User: What is the target, and where does the binder sit?

Model: It is an HTH cro/C1-type domain-containing protein from Anaeromassilibacillus. The site spans helices and loops, mixing hydrophobic and charged side chains. Structures and binding verdicts here all come from computation, not experiment.

User: The target sequence is MKDKVTRDLLRMCQNFRRLRRERGISLEELSKNTLVEESLLQCLEADDVPDAFDVEQFCRMCEYFQIRPSEAFQEPKEANSDRNG
The starting nanobody, numbered sequentially, is QVQLQESGGGLVQAGGSLRLSCAASGRTDNIFLAGWFRQAPGKEREFVAAILWIIDLTKYVDSVKGRFTISRDNSKNTVYLEMNSLKPEDTAVYYCGALYDNEHPSLFLGEPDYWGQGTQVTVSS

Predicted complex (target, then binder):
């Protein structure tokens, strides 16, 4: 059984992945604009949050996507398909 | 709208330990990030450590990595800084800072929206 922190991390990964794919942003472009290494972004896309991902990188992702930090943890209001990305 | 109160500072010998607390009160539901900053005499205030309110994502300045640990207790609206292996160069006034939930979070964590009044930490050699 996964705890609340694990659920919130999964939700963060899902929301960042959805935002990237909906807006047609490549991982390379995202990496350049957030200064998060592409290898870390690939981990996030696979629902894996490595120790190297820190608060500063999280904030840069939110700023780039123009969302509030709280929005990175919100449940999607409508069912979305990963194929939209 | 948010008040931050630091406690736990004091005088300690080099190699010793201290635990700082930062209690938040008021409208704390809009805080997403909290952290610690410090200002030594004659120097600019510098970032020490930060933690997200929701999950255990952290960041530390290099000079404290492995010695300091930031943590939180959401049931008490409190953030802690556990400081071990203290050095004289850690002597400073330590400030708690908090960022509210907005679309432009600071990339450098240098401009919190709310500050505490500070607590003195003095490490004797």
């Amino acid at each position: 059984m996964k705890d609340k922190v694990t659920r919130d991390l999964l939700r963060m990964c899902q929301n960042f992945r959805r935002l990237r794919r909906e807006r047609g942003i490549s991982l390379e472009e995202l990496s350049k604009n957030t200064l998060v290494e592409e290898s870390l972004l690939q981990c996030l896309e696979a629902d894996d949050v490595p120790d190297a991902f820190d608060v500063e990188q999280f904030c840069r992702m939110c700023e780039y996507f123009q969302i509030r930090p709280s929005e990175a943890f919100q449940e999607p209001k409508e069912a979305n398909s990963d194929r939209n990305g | 709208q948010v008040q931050l109160q630091e406690s736990g500072g004091g005088l300690v010998q080099a190699g010793g330990s201290l635990r700082l607390s930062c209690a938040a009160s008021g409208r704390t539901d809009n805080i997403f990030l909290a952290g610690w900053f410090r200002q030594a005499p004659g120097k600019e205030r510098e970032f020490v450590a930060a933690i997200l309110w929701i999950i255990d994502l952290t960041k530390y300045v290099d000079s404290v990595k492995g010695r300091f640990t930031i943590s939180r207790d959401n049931s008490k609206n409190t953030v802690y800084l556990e400081m071990n292996s203290l050095k004289p160069e850690d002597t400073a006034v330590y400030y708690c800072g908090a960022l509210y939930d907005n679309e432009h979070p600071s990339l450098f964590l240098g401009e919190p929206d709310y500050w505490g009044q500070g607590t003195q930490v003095t490490v004797s050699s």
How do they meet?

Model: I'll mark target residues as such; all others are the binder's. CDR2 lies against target D8, L9, V55, F58 and F73, with K59 forming salt bridges to target D54 and E56. CDR1 touches target V55, C59 and P69, while CDR3 reaches target Q66 through S70.

User: Is F32->I + I55->P + L57->W + T58->R likely to gain or lose affinity?

Model: Likely to lose a great deal. W57 reaches target L9 and M12 but leaves target D54 and V55, and R58 loses the backbone hydrogen bond to target V55. P55 gives up target L9. The bulky tryptophan may displace CDR2.

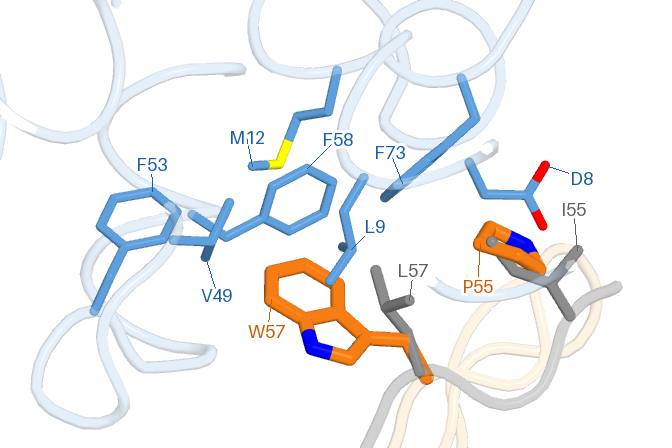
L57->W and I55->P near target L9, M12 and F58, old binder overlaid on the new pose, with old side chains gray, new ones orange and target residues blue. These views use one predicted model apiece and draw its polar contacts as dashes; some don't hold up in repeat predictions, and the text doesn't count them.

User: Does I55->V + D56->G + E103->V + P105->I weaken binding?

Model: No, it is predicted to strengthen it, making this the best design so far. V103 adds contact with target R68 and removes a negative charge near target E71, plausibly easing repulsion. I105 trades target E63 for target P69, V55 keeps isoleucine's partners, and G56 makes no steady contact. No single replacement can be credited.

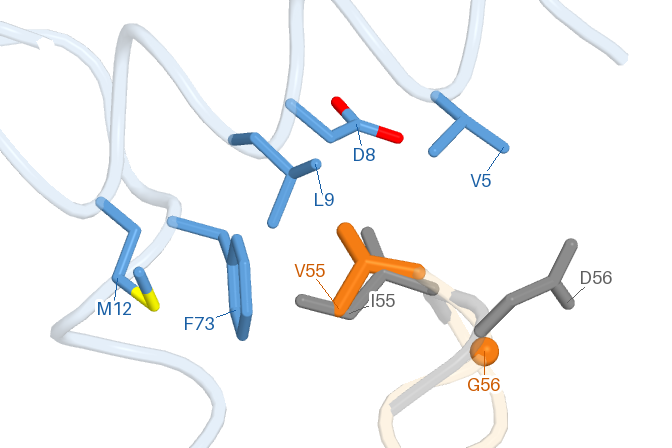
I55->V and D56->G near target D8, L9 and F73.

User: Is L33->G + V55->I + L57->A + D101->T an upgrade on that?

Model: No, a large predicted downgrade, with no reliable pose to inspect. Shrinking L33 and L57 probably strips hydrophobic cover from target V55, and threonine cannot replace D101's salt bridge to target R68.

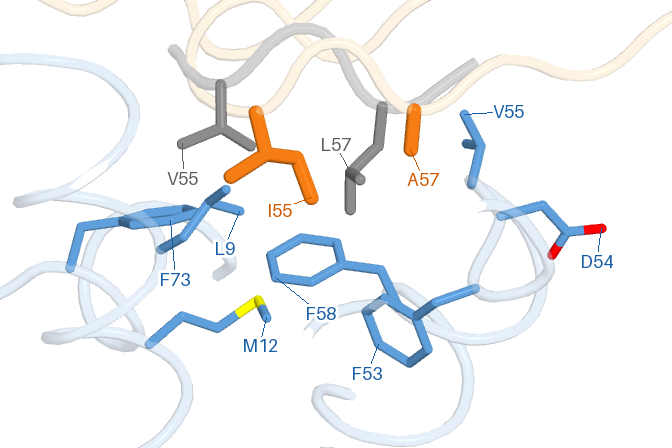
V55->I and L57->A near target L9, F53 and F58.

User: Is the D101->E + F108->L mutant a poorer binder?

Model: Yes, poorer in the prediction. E101 keeps the salt bridge and a hydrogen bond to target S70, but loses the bond to that serine's backbone, suggesting that length matters as well as charge. L108 loses a faint touch on target V55.

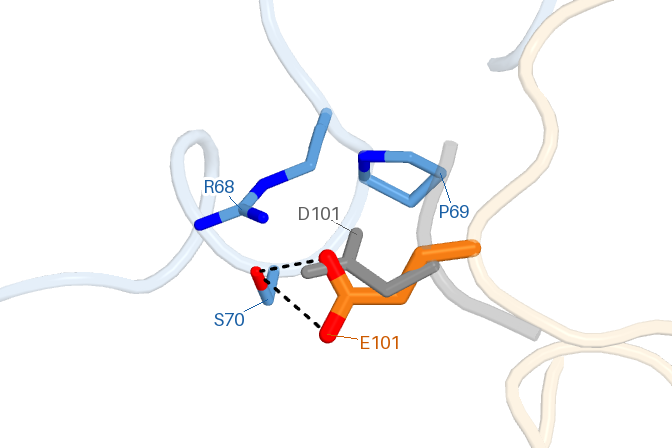
D101->E beside target R68, P69 and S70.

User: Which binds more strongly, V55->T + T58->G + N102->P + F108->P or the best design so far?

Model: The best design so far, by a wide predicted margin. T55 loses target D8 and puts a hydroxyl beside hydrophobic target L9 and F73. G58 keeps the backbone bond, and CDR3 even gains contacts, though two new prolines might strain it.

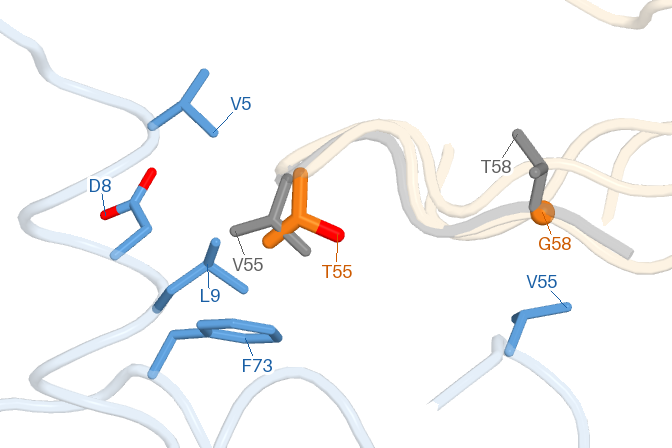
V55->T and T58->G near target L9, V55 and F73.

User: Should T58->L + I105->W + F108->R gain or lose affinity?

Model: It is expected to lose affinity. L58 keeps the backbone bond, W105 still meets target C59 and P69, and R108 only grazes target E56. These contacts don't explain the loss.

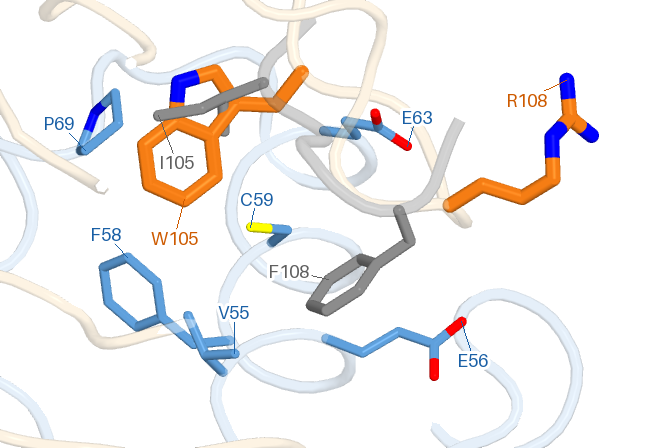
I105->W and F108->R near target E56, C59 and P69.

User: Does D101->F + F108->H make a weaker binder?

Model: Yes, much weaker as modelled. F101 rests on target P69, but its ring cannot supply the salt bridge to target R68 or the hydrogen bonds to target S70. H108 has no steady partner.

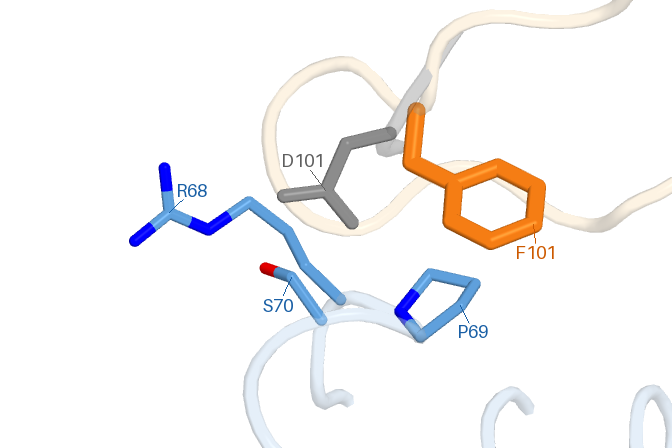
D101->F beside target R68, P69 and S70.

User: Is L33->T + V55->I + K59->R an upgrade?

Model: No, a steep predicted downgrade. I55 and R59 keep their predecessors' partners, but the smaller, polar T33 hardly reaches target V55, and T58's backbone bond to that residue disappears. A looser hold on this valine may be the cost.

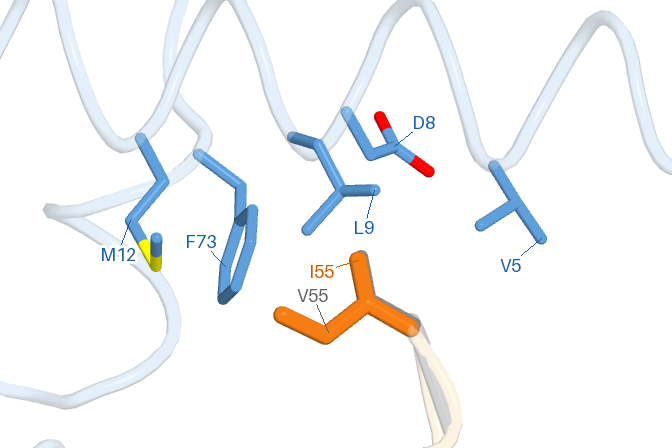
V55->I near target D8, L9 and F73.

User: Is T58->I + K59->H + D101->Q + F108->R a poorer binder?

Model: Yes, far poorer by prediction. I58 loses the backbone bond, H59 swaps the salt bridges for a hydrogen bond to target D54, and neutral Q101 loses hold of the target. R108 also sits near target R60, a like charge. Charge pairing seems to suffer in both loops.

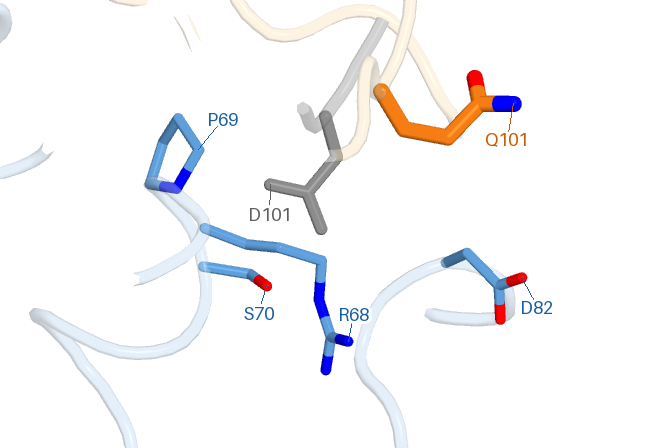
D101->Q near target R68 and S70.

User: How does L57->Y + D101->E rank against the best design so far?

Model: The mutant is predicted to bind far more weakly, and its pose is too uncertain to read. E101 retained a pose in an earlier mutant, so tyrosine may fit poorly where leucine meets target F53, V55 and F58.

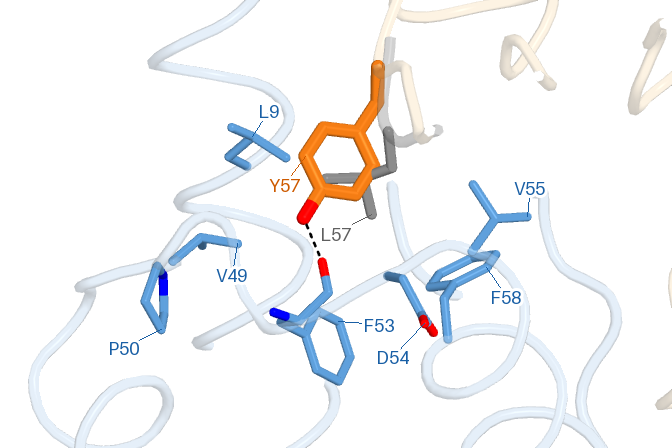
L57->Y near target F53, V55 and F58.

User: Is L33->I + L52->I + N102->D likely to gain or lose affinity?

Model: Likely to lose it. I52 trades target F73 for target V55, while L57 shifts from target V55 to target L9. I33 and D102 keep their partners. Branching nearer the backbone at position 52 may disturb the hydrophobic fit.

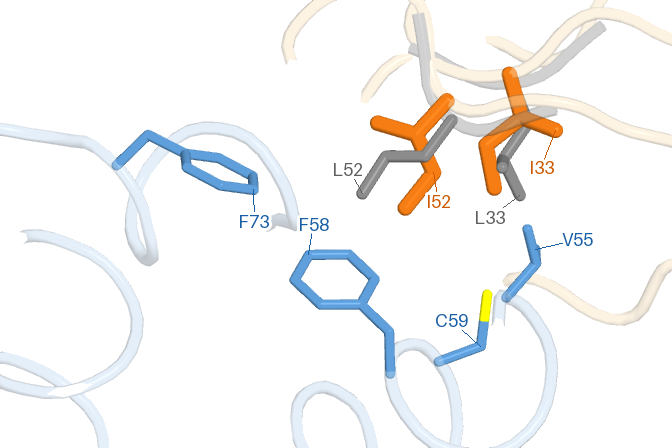
L52->I and L33->I near target V55, F58 and F73.

User: Does L52->F + I54->V weaken binding?

Model: Yes, the predicted weakening is large. F52 adds target V55, but L57 loses target F53 and V55, and the shorter V54 no longer holds target D8 or F73. The ring may crowd its neighbours.

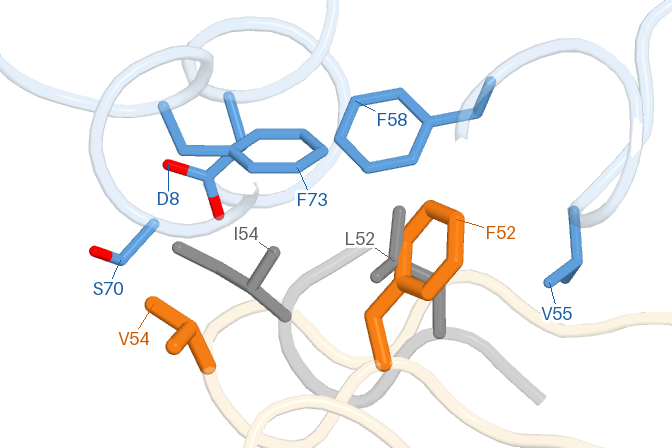
L52->F and I54->V near target D8, F58 and F73.

User: Is L33->I + P112->Y an upgrade?

Model: Yes, a predicted upgrade, and it becomes the best design so far. I33 still sits on target V55, and Y112 has no steady contact. However, L107 gains target V55 and E56, and L57 gains target D54, so the benefit may be indirect, through how the loops settle.

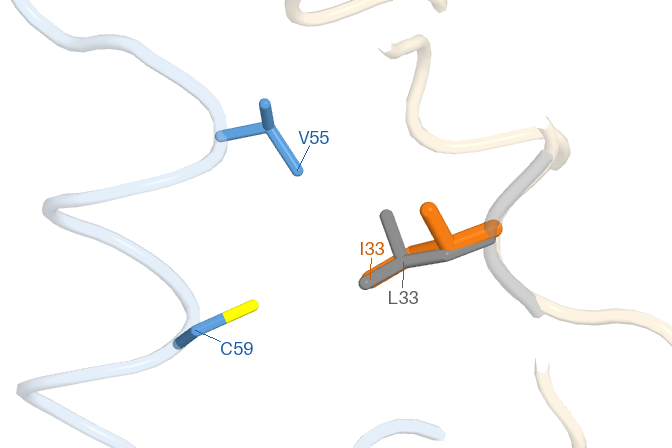
L33->I beside target V55 and C59.

User: Is I31->T + F32->V + W53->L a poorer binder than that?

Model: No, it is predicted to be better, and is now the best design so far. V32 keeps target P69 but drops target S70, while positions 31 and 53 make no steady contact before or after. The contacts leave this gain unexplained.

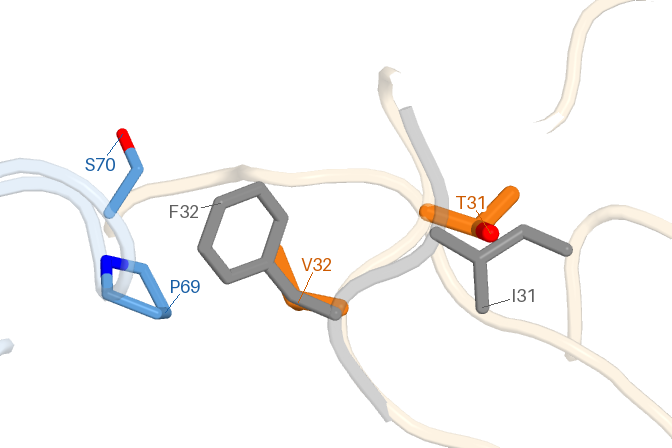
F32->V and I31->T near target P69 and S70.

User: Which binds more strongly, A50->Q + L52->Y + L107->F or the best design so far?

Model: The best design so far, by a large computed margin. Q50 meets target V55 and Y52 hydrogen-bonds to the backbone of target P69, but Y52 and F107 both leave target V55. H104 also loses its hydrogen bond to target E63. The larger side chains may push the loops out of place.

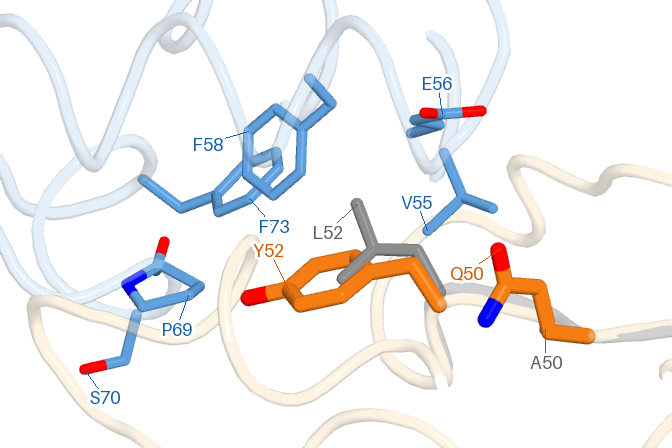
L52->Y and A50->Q near target V55, F58 and P69.

User: Should L57->N + K59->R + D101->P gain or lose affinity?

Model: It is expected to lose heavily. N57 exchanges leucine's broad packing for a hydrogen bond to the backbone of target F53. P101 loses the salt bridge and hydrogen bonds, and H104 leaves target E63. R59 keeps its salt bridges, apparently not enough to compensate.

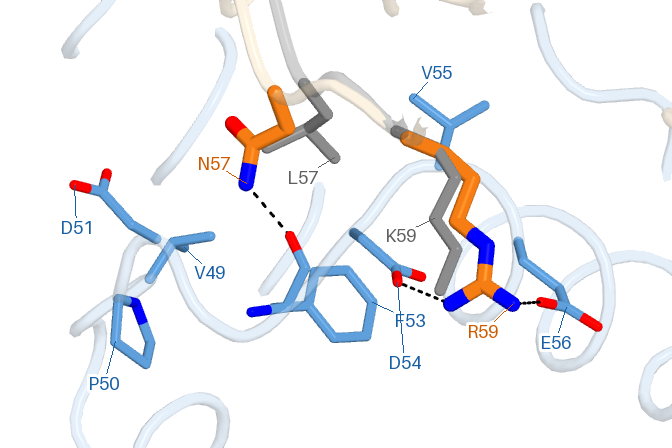
L57->N and K59->R near target F53, D54 and E56.

User: Does N102->G + H104->Y + L107->I make a weaker binder?

Model: No, predicted binding is about unchanged, and the best design so far stays. Y104 touches target E63 without the hydrogen bond, I107 keeps target E56 but not target V55, and G102 remains marginal. These positions seem fairly tolerant.

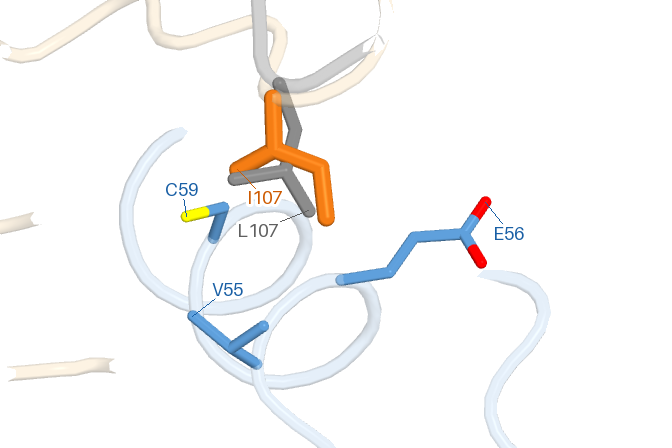
L107->I near target V55, E56 and C59.

User: Is L52->Y + T58->S + V103->T + L107->V an upgrade?

Model: No, a major predicted downgrade. S58 keeps the backbone bond, and S106 and V107 gain hydrogen bonds to target E56. But T103 loses target Q66, Y52 again leaves target V55, and I54 loses target D8 and F73. An aromatic at 52 again appears to unsettle CDR2.

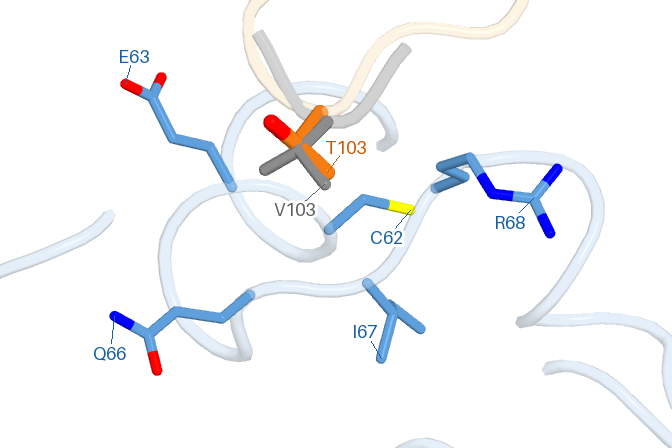
V103->T near target Q66, I67 and R68.

User: Which design comes out best overall?

Model: The one carrying I31->T + F32->V + L33->I + W53->L + I55->V + D56->G + E103->V + P105->I + P112->Y. It has a confidently modelled interface and is predicted to bind far better than the start.

Its sequence is QVQLQESGGGLVQAGGSLRLSCAASGRTDNTVIAGWFRQAPGKEREFVAAILLIVGLTKYVDSVKGRFTISRDNSKNTVYLEMNSLKPEDTAVYYCGALYDNVHISLFLGEYDYWGQGTQVTVSS

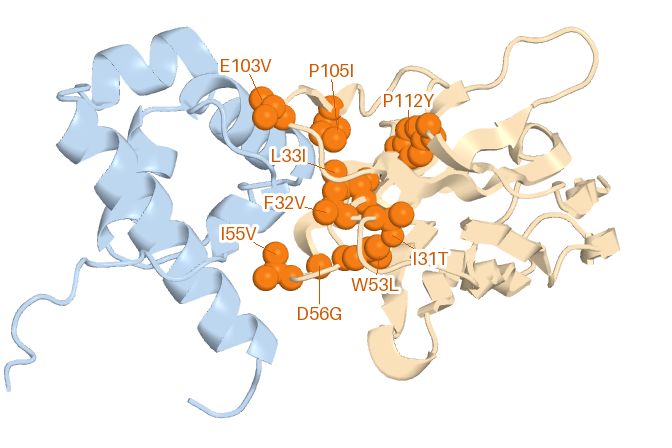
The final complex, target pale blue and binder pale orange, with side chains that differ from the start as orange spheres.

User: What does this target want from a binder?

Model: The predictions favor aliphatic side chains on its hydrophobic surface: I33, L52 and L57 around target V55 and F58, and I54 and V55 against target D8 and F73. V32, V103 and I105 extend that packing to target P69, I67 and C59, respectively.

They also favor well-placed polar anchors: K59 pairing with target D54 and E56, position 58's backbone bonding to target V55, and the short, acidic D101 holding target R68 and S70. Every mutant that replaces D101 fares worse.

Replacements were always combined, so individual blame is inferred. Still, the predictions argue against aromatics at 52 or 57, small or polar residues at 33 or 57, and perhaps a negative charge at 103, near target E71.